Scientist: What is the starting design, and how does it sit on its target, a transcriptional regulator from Actinomycetes?

The target sequence is MALRGGTRFVVRFEDVFPAGCALVPESMGEVEDYDEKTGRRSPAKDKVTGQRVWQVRVMDLDPELGKRSRETTVKISADYQPVPPTGAPFEAVEFDGMTVTPYVSNNGRMAYSLRATGLRAPAGVTKKAAA

The starting minibinder, 65 residues long, is SPEEFIRLLEIVAQGGVEGVEILIEALRQLREALKAQGMSPEDARFVKIFDRYFKRRLREAKANQ

Colleague: Every structure and outcome here is computed, and none is measured. The binder uses helices 1 and 3. Its Ile6, Phe46, Ile49 and Phe50 cover a largely nonpolar target patch including Val16, Val100, Pro102, Met110 and Tyr112. Along the edge, binder Arg45 pairs with target Asp60, while binder Arg52 and Arg56 hold the region around target Asp15.

Scientist: The first round swaps two binder residues, I6Y and F50W. What happens?

Colleague: It ranks lower than the start, which remains the baseline. Binder Tyr6 keeps isoleucine's contacts and adds hydrogen bonds to the target backbone at Tyr103 and Ala111. Binder Trp50 reaches target Phe9 as well as Val100 and Pro102. These gains don't explain the decline.

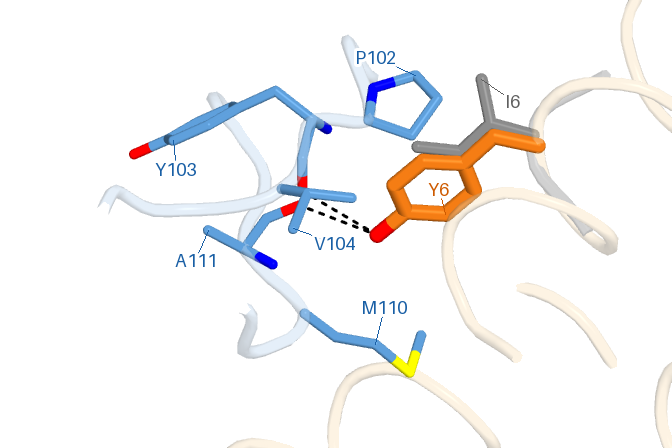
I6Y near target Pro102, Tyr103 and Ala111, with the old side chain gray, the new one orange and target residues blue. The close-ups each come from a single predicted structure, whose polar contacts are dashed; the text counts only contacts that most of the models share.

Scientist: What about E42I, R45N, F46L and R52H?

Colleague: That set underperforms in silico. Binder position 42 loses its hydrogen bond to target Tyr112, 45 its salt bridge to target Asp60, 46 its contact with target Pro102, and 52 its bonds to the target backbone. No single loss can be blamed.

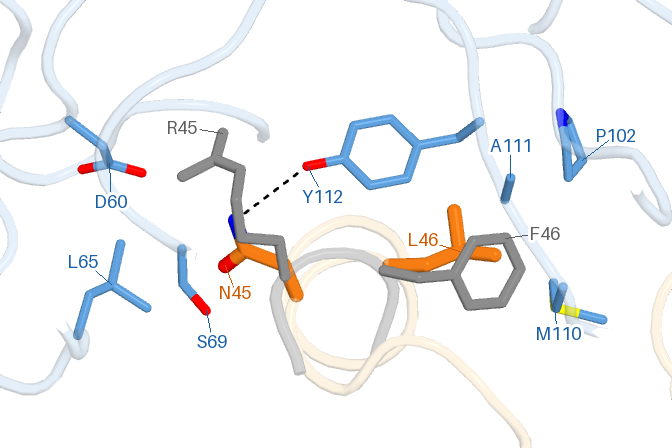
R45N and F46L among target Asp60, Pro102, Met110 and Tyr112.

Scientist: And L30Y with R45T?

Colleague: The pair ranks below the baseline. Binder Tyr30 rests on target Met110, which leucine only grazes. Binder Thr45 lies against target Tyr112 without arginine's hydrogen bond or salt bridge. The contacts leave open which swap is responsible.

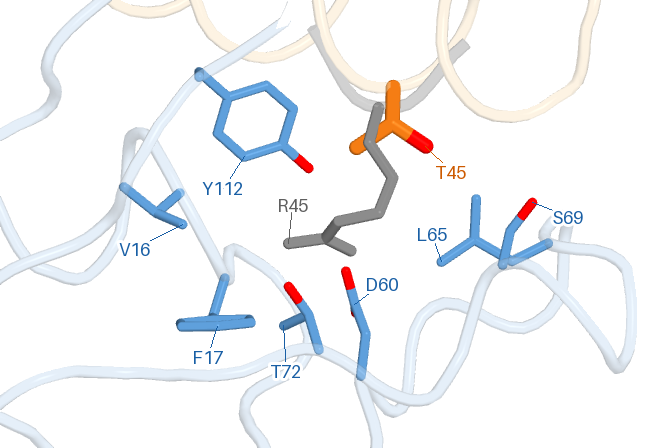
R45T beside target Asp60, Thr72 and Tyr112.

Scientist: How do I6L and D43E fare?

Colleague: They outperform the start in silico and become the baseline. Binder Leu6 stays on target Pro102 and Tyr103 but leaves Met110. Where binder Asp43 only brushes target Met110, Glu43 settles against it and forms a salt bridge with target Arg109. Glutamate's extra carbon plausibly supplies the reach, though either swap could account for the gain.

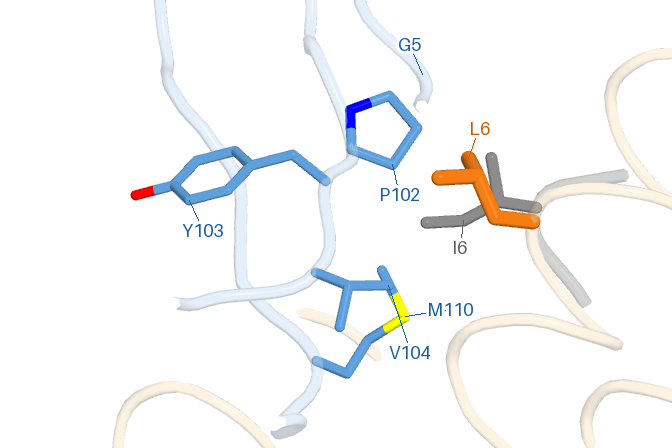
I6L next to target Pro102, Tyr103 and Met110.

Scientist: What comes of E3Q, R45D, I49K and R52P?

Colleague: This round ranks far lower. Binder Gln3 loses a salt bridge to target Arg4, and binder Asp45 faces the like charge of target Asp60. Binder Lys49 pairs with that aspartate but gives up isoleucine's contact with target Tyr112. Proline at 52 removes arginine's bonds to the target backbone and may distort helix 3.

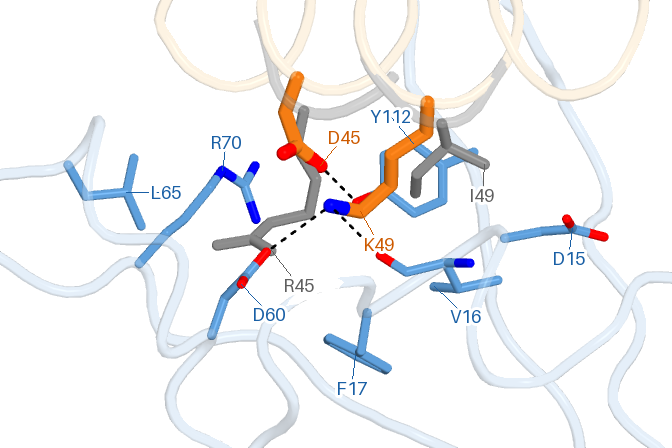
R45D and I49K near target Val16, Asp60 and Tyr112.

Scientist: What about L30F with R45Q?

Colleague: The design ranks higher, and both swaps carry forward. Binder Phe30 meets target Met110 as leucine does, and a ring may suit methionine better. Binder Gln45 lies on target Tyr112 without arginine's hydrogen bonds or its salt bridge to target Asp60. That bridge therefore appears dispensable, although neither swap can be credited alone.

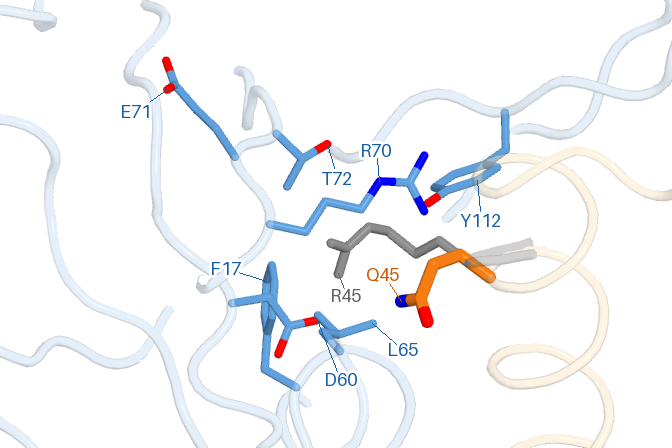
R45Q with target Asp60, Thr72 and Tyr112.

Scientist: And L8P with Y53F?

Colleague: They rank about level with the baseline, which stays. Binder position 8 has no lasting target contact either way. Binder Phe53 covers target Phe9 and Val11 just as tyrosine does, suggesting that the hydroxyl adds little.

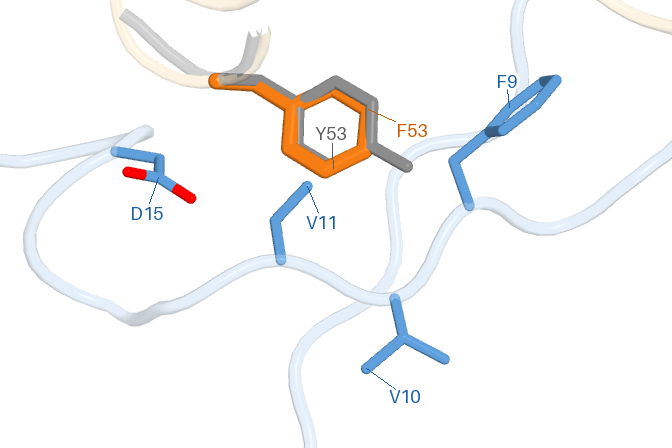
Y53F beside target Phe9 and Val11.

Scientist: How about F46M, K48I, F50R and R56P?

Colleague: The variant underperforms badly in silico. It has no reliable placement on the target, so its contacts are unknown. Binder Lys48 has no stable contact to lose, but the other swaps remove two rings from target Pro102 and a salt bridge from target Asp15. A charge in the nonpolar patch and a helical proline are both plausible liabilities.

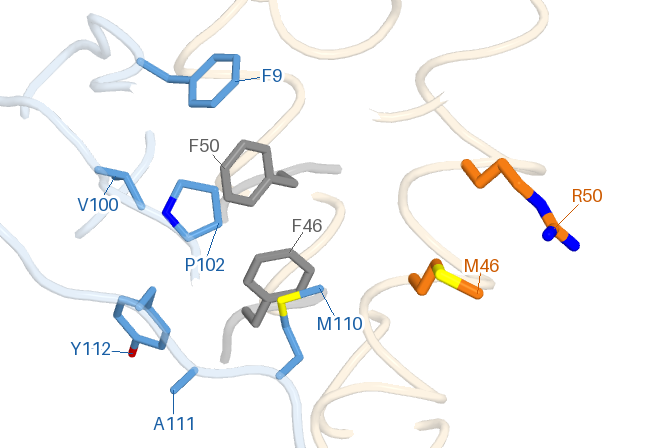
F46M and F50R, with the variant laid onto the baseline's pose, near target Val100, Pro102 and Tyr112.

Scientist: What do E10D, F30M, R52G and Y53E do?

Colleague: They rank far below the baseline, and the binder's position is too uncertain to read contacts. The replaced residues engage target Thr7, Met110, Asp15 and Val11, respectively. Glycine may loosen helix 3, and glutamate probably suits the nonpolar site of binder Tyr53 poorly.

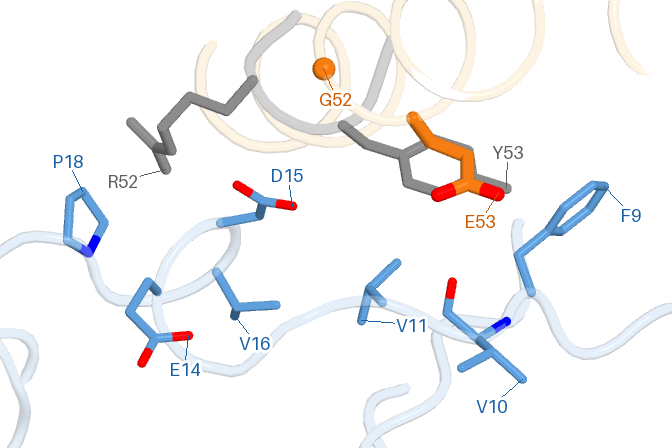
Y53E and R52G with target Phe9, Val11, Asp15 and Pro18.

Scientist: And E3D with F46D?

Colleague: The ranking falls steeply. Binder Asp3 trades contact with target Val104 for a salt bridge to target Arg4. Binder Asp46 keeps only target Tyr112, losing Pro102 and Met110. Placing a carboxylate on that greasy surface probably costs more than the new bridge returns.

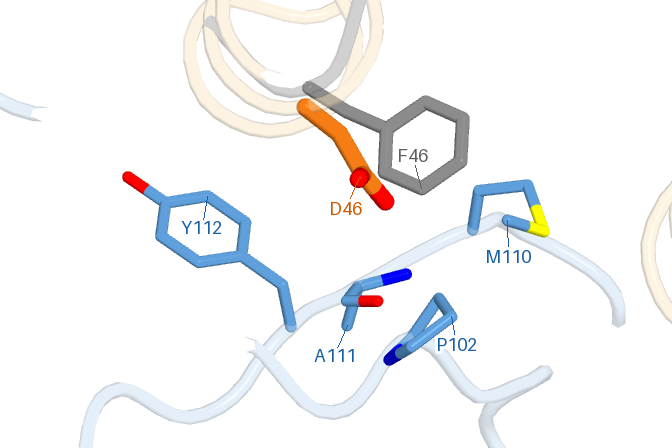
F46D among target Pro102, Met110 and Tyr112.

Scientist: What happens with L9D and E43A?

Colleague: They underperform by a wide margin in silico. Binder Leu9 lies against target Phe9 and Pro102, whereas aspartate leaves the proline and hydrogen-bonds to target Thr7. Binder Ala43 cannot pair with target Arg109. Both the lost nonpolar cover and the lost salt bridge may matter.

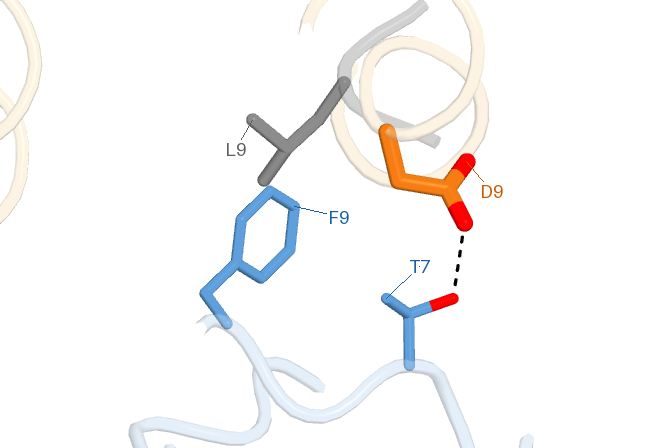
L9D near target Thr7 and Phe9, with the old binder laid onto the new pose.

Scientist: How do R31K and P41E compare?

Colleague: The ranking is essentially unchanged, and neither is kept. Binder position 31 stays clear of the target. Binder Glu41 gains a hydrogen bond to target Ser69 that proline lacks, but a peripheral bond competing with water may be worth little.

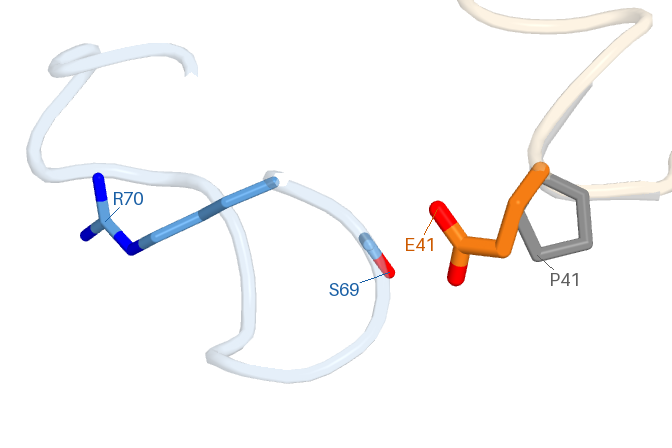
P41E beside target Ser69 and Arg70.

Scientist: What about E42D, Y53F, R56Q and E60D?

Colleague: This combination ranks lower. Binder positions 42 and 53 keep their contacts, and binder Asp60 turns a glancing contact with target Arg12 into a salt bridge. Binder Gln56, however, loses arginine's pairing with target Asp15, a likely contributor that this round doesn't isolate.

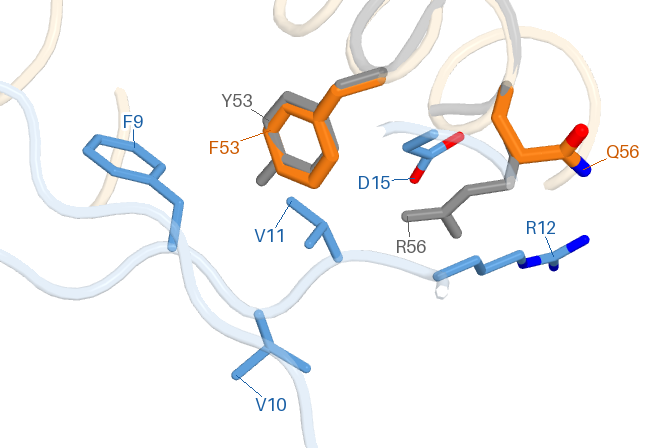
Y53F and R56Q near target Val11, Arg12 and Asp15.

Scientist: And L6V with I49F?

Colleague: The pair lands far lower in the ranking. Binder Val6 leaves target Pro102 and Tyr103 for Met110. Binder Phe49 keeps target Val16 and Tyr112 and adds Val11, Asp15 and Val100, but binder Phe50 loses target Phe9 and Val100. The new ring may be crowding its neighbour.

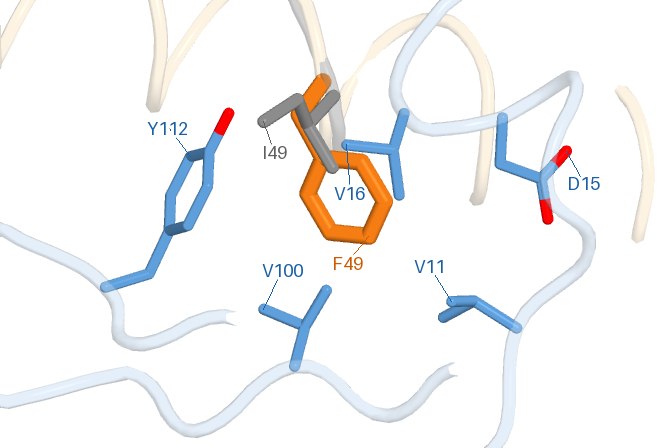
I49F among target Val11, Val16, Val100 and Tyr112.

Scientist: What does E21R do alongside P41E?

Colleague: It roughly ties with the baseline, so nothing carries forward. Binder position 21 remains outside the interface, and binder Glu41 only skims target Ser69. Again, that edge seems to offer little.

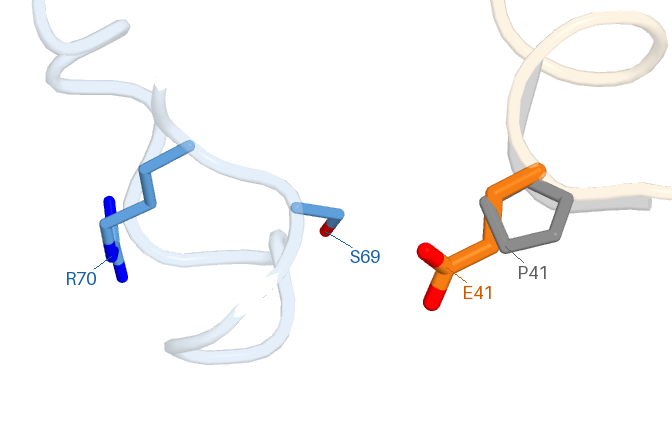
P41E with target Ser69 and Arg70.

Scientist: How about Q45D with F46Y?

Colleague: They underperform sharply in silico. Binder Asp45 stays on target Tyr112 and gains a salt bridge to target Arg70, while binder Tyr46 keeps phenylalanine's partners. The contacts don't explain the drop, though burying a hydroxyl or placing an acid near target Asp60 could be costly.

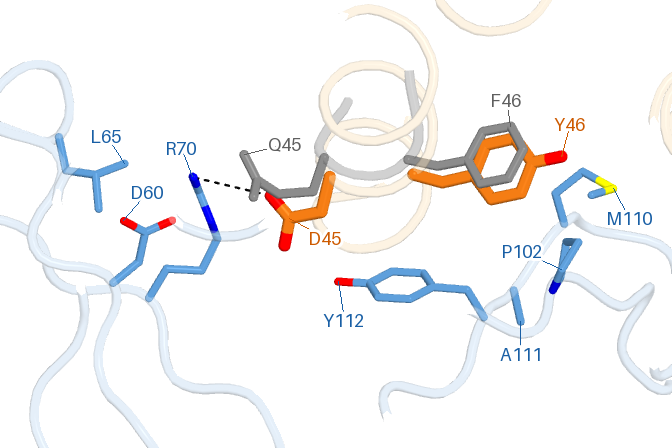
F46Y and Q45D near target Asp60, Arg70, Pro102 and Tyr112.

Scientist: And E10K with F46D?

Colleague: That round ranks far lower. Binder Lys10 loses glutamate's hydrogen bond to target Thr7 and merely brushes that loop. Binder Asp46 again abandons target Pro102 and Met110, strengthening the inference that this position needs nonpolar bulk.

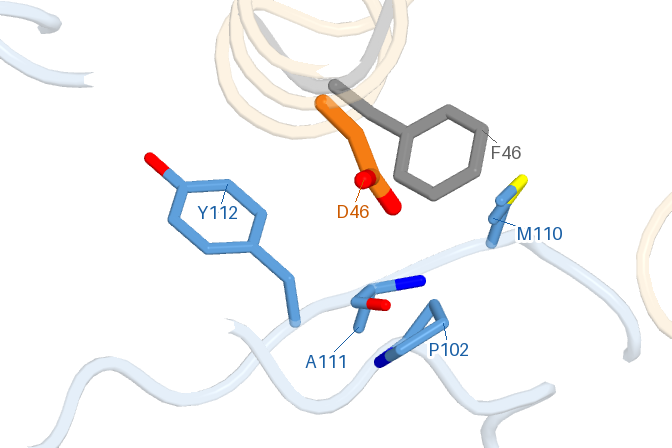
F46D beside target Pro102, Met110 and Tyr112.

Scientist: What comes of E43Y and F46Y?

Colleague: The design underperforms heavily in silico. Binder Tyr43 replaces the salt bridge to target Arg109 with a hydrogen bond and packing. Binder Tyr46 shifts from target Pro102 toward Ala111, and binder Phe30 loses target Met110. Both rounds containing F46Y fare badly, so even a hydroxyl may be unwelcome, though it is never added alone.

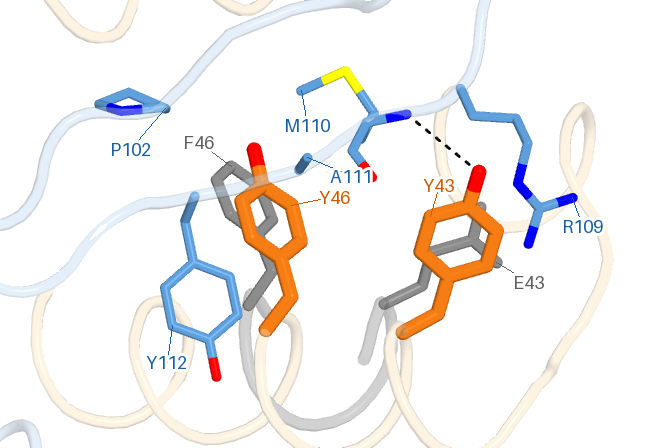
F46Y and E43Y with target Pro102, Arg109, Met110 and Tyr112.

Scientist: What about S1G, Q14K, S40T and K48R?

Colleague: They rank higher and become the baseline. Binder positions 1 and 14 remain off the target. Binder Thr40 and Arg48 make faint new contacts with target Arg109 and Leu65, respectively, and binder Gln45 gains a hydrogen bond to target Asp60. These small shifts don't clearly explain the improvement.

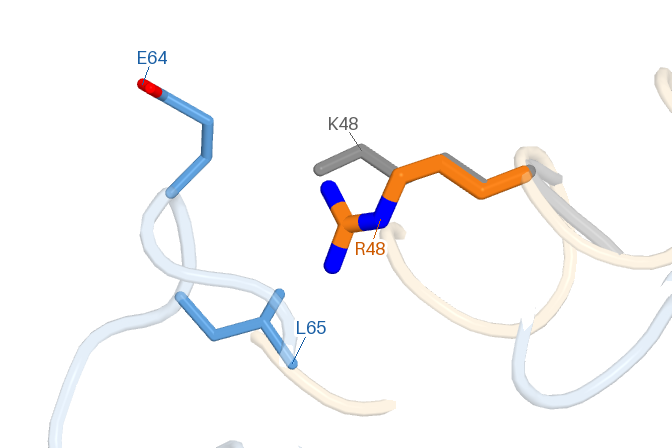
K48R near target Glu64 and Leu65.

Scientist: Which design is best overall?

Colleague: That last baseline, which ranks far higher than the start and has a confidently predicted interface. It carries S1G, I6L, Q14K, L30F, S40T, D43E, R45Q and K48R.

Its sequence is GPEEFLRLLEIVAKGGVEGVEILIEALRQFREALKAQGMTPEEAQFVRIFDRYFKRRLREAKANQ

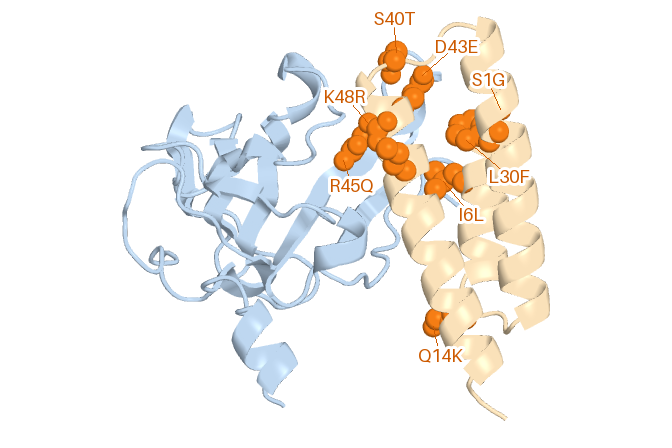
The final complex, with the target pale blue, the binder pale orange and side chains that differ from the start as orange spheres.

Scientist: So what does this target want from a binder?

Colleague: The predictions favor a closely fitted nonpolar centre, though swaps always come in groups, so each preference is an inference. Binder Phe46 covers target Pro102, Met110 and Tyr112, and binder Phe50 covers target Phe9, Val100 and Pro102. Around them, the favored binder residues are leucine at 6 and 9, phenylalanine at 30, isoleucine at 49 and an aromatic ring at 53.

At the rim, they favor binder Glu43 opposite target Arg109, binder Arg52 on the target backbone at Asp15 and Val16, and binder Arg56 paired with target Asp15. Neutral glutamine serves at binder position 45. They disfavor charges at binder positions 9, 46, 49 and 50, tyrosine at 46, extra bulk at 49, an acid at 45, and proline or glycine in place of helix 3's contacting arginines. Added contacts alone are a poor guide to predicted binding, especially when they disturb the central packing.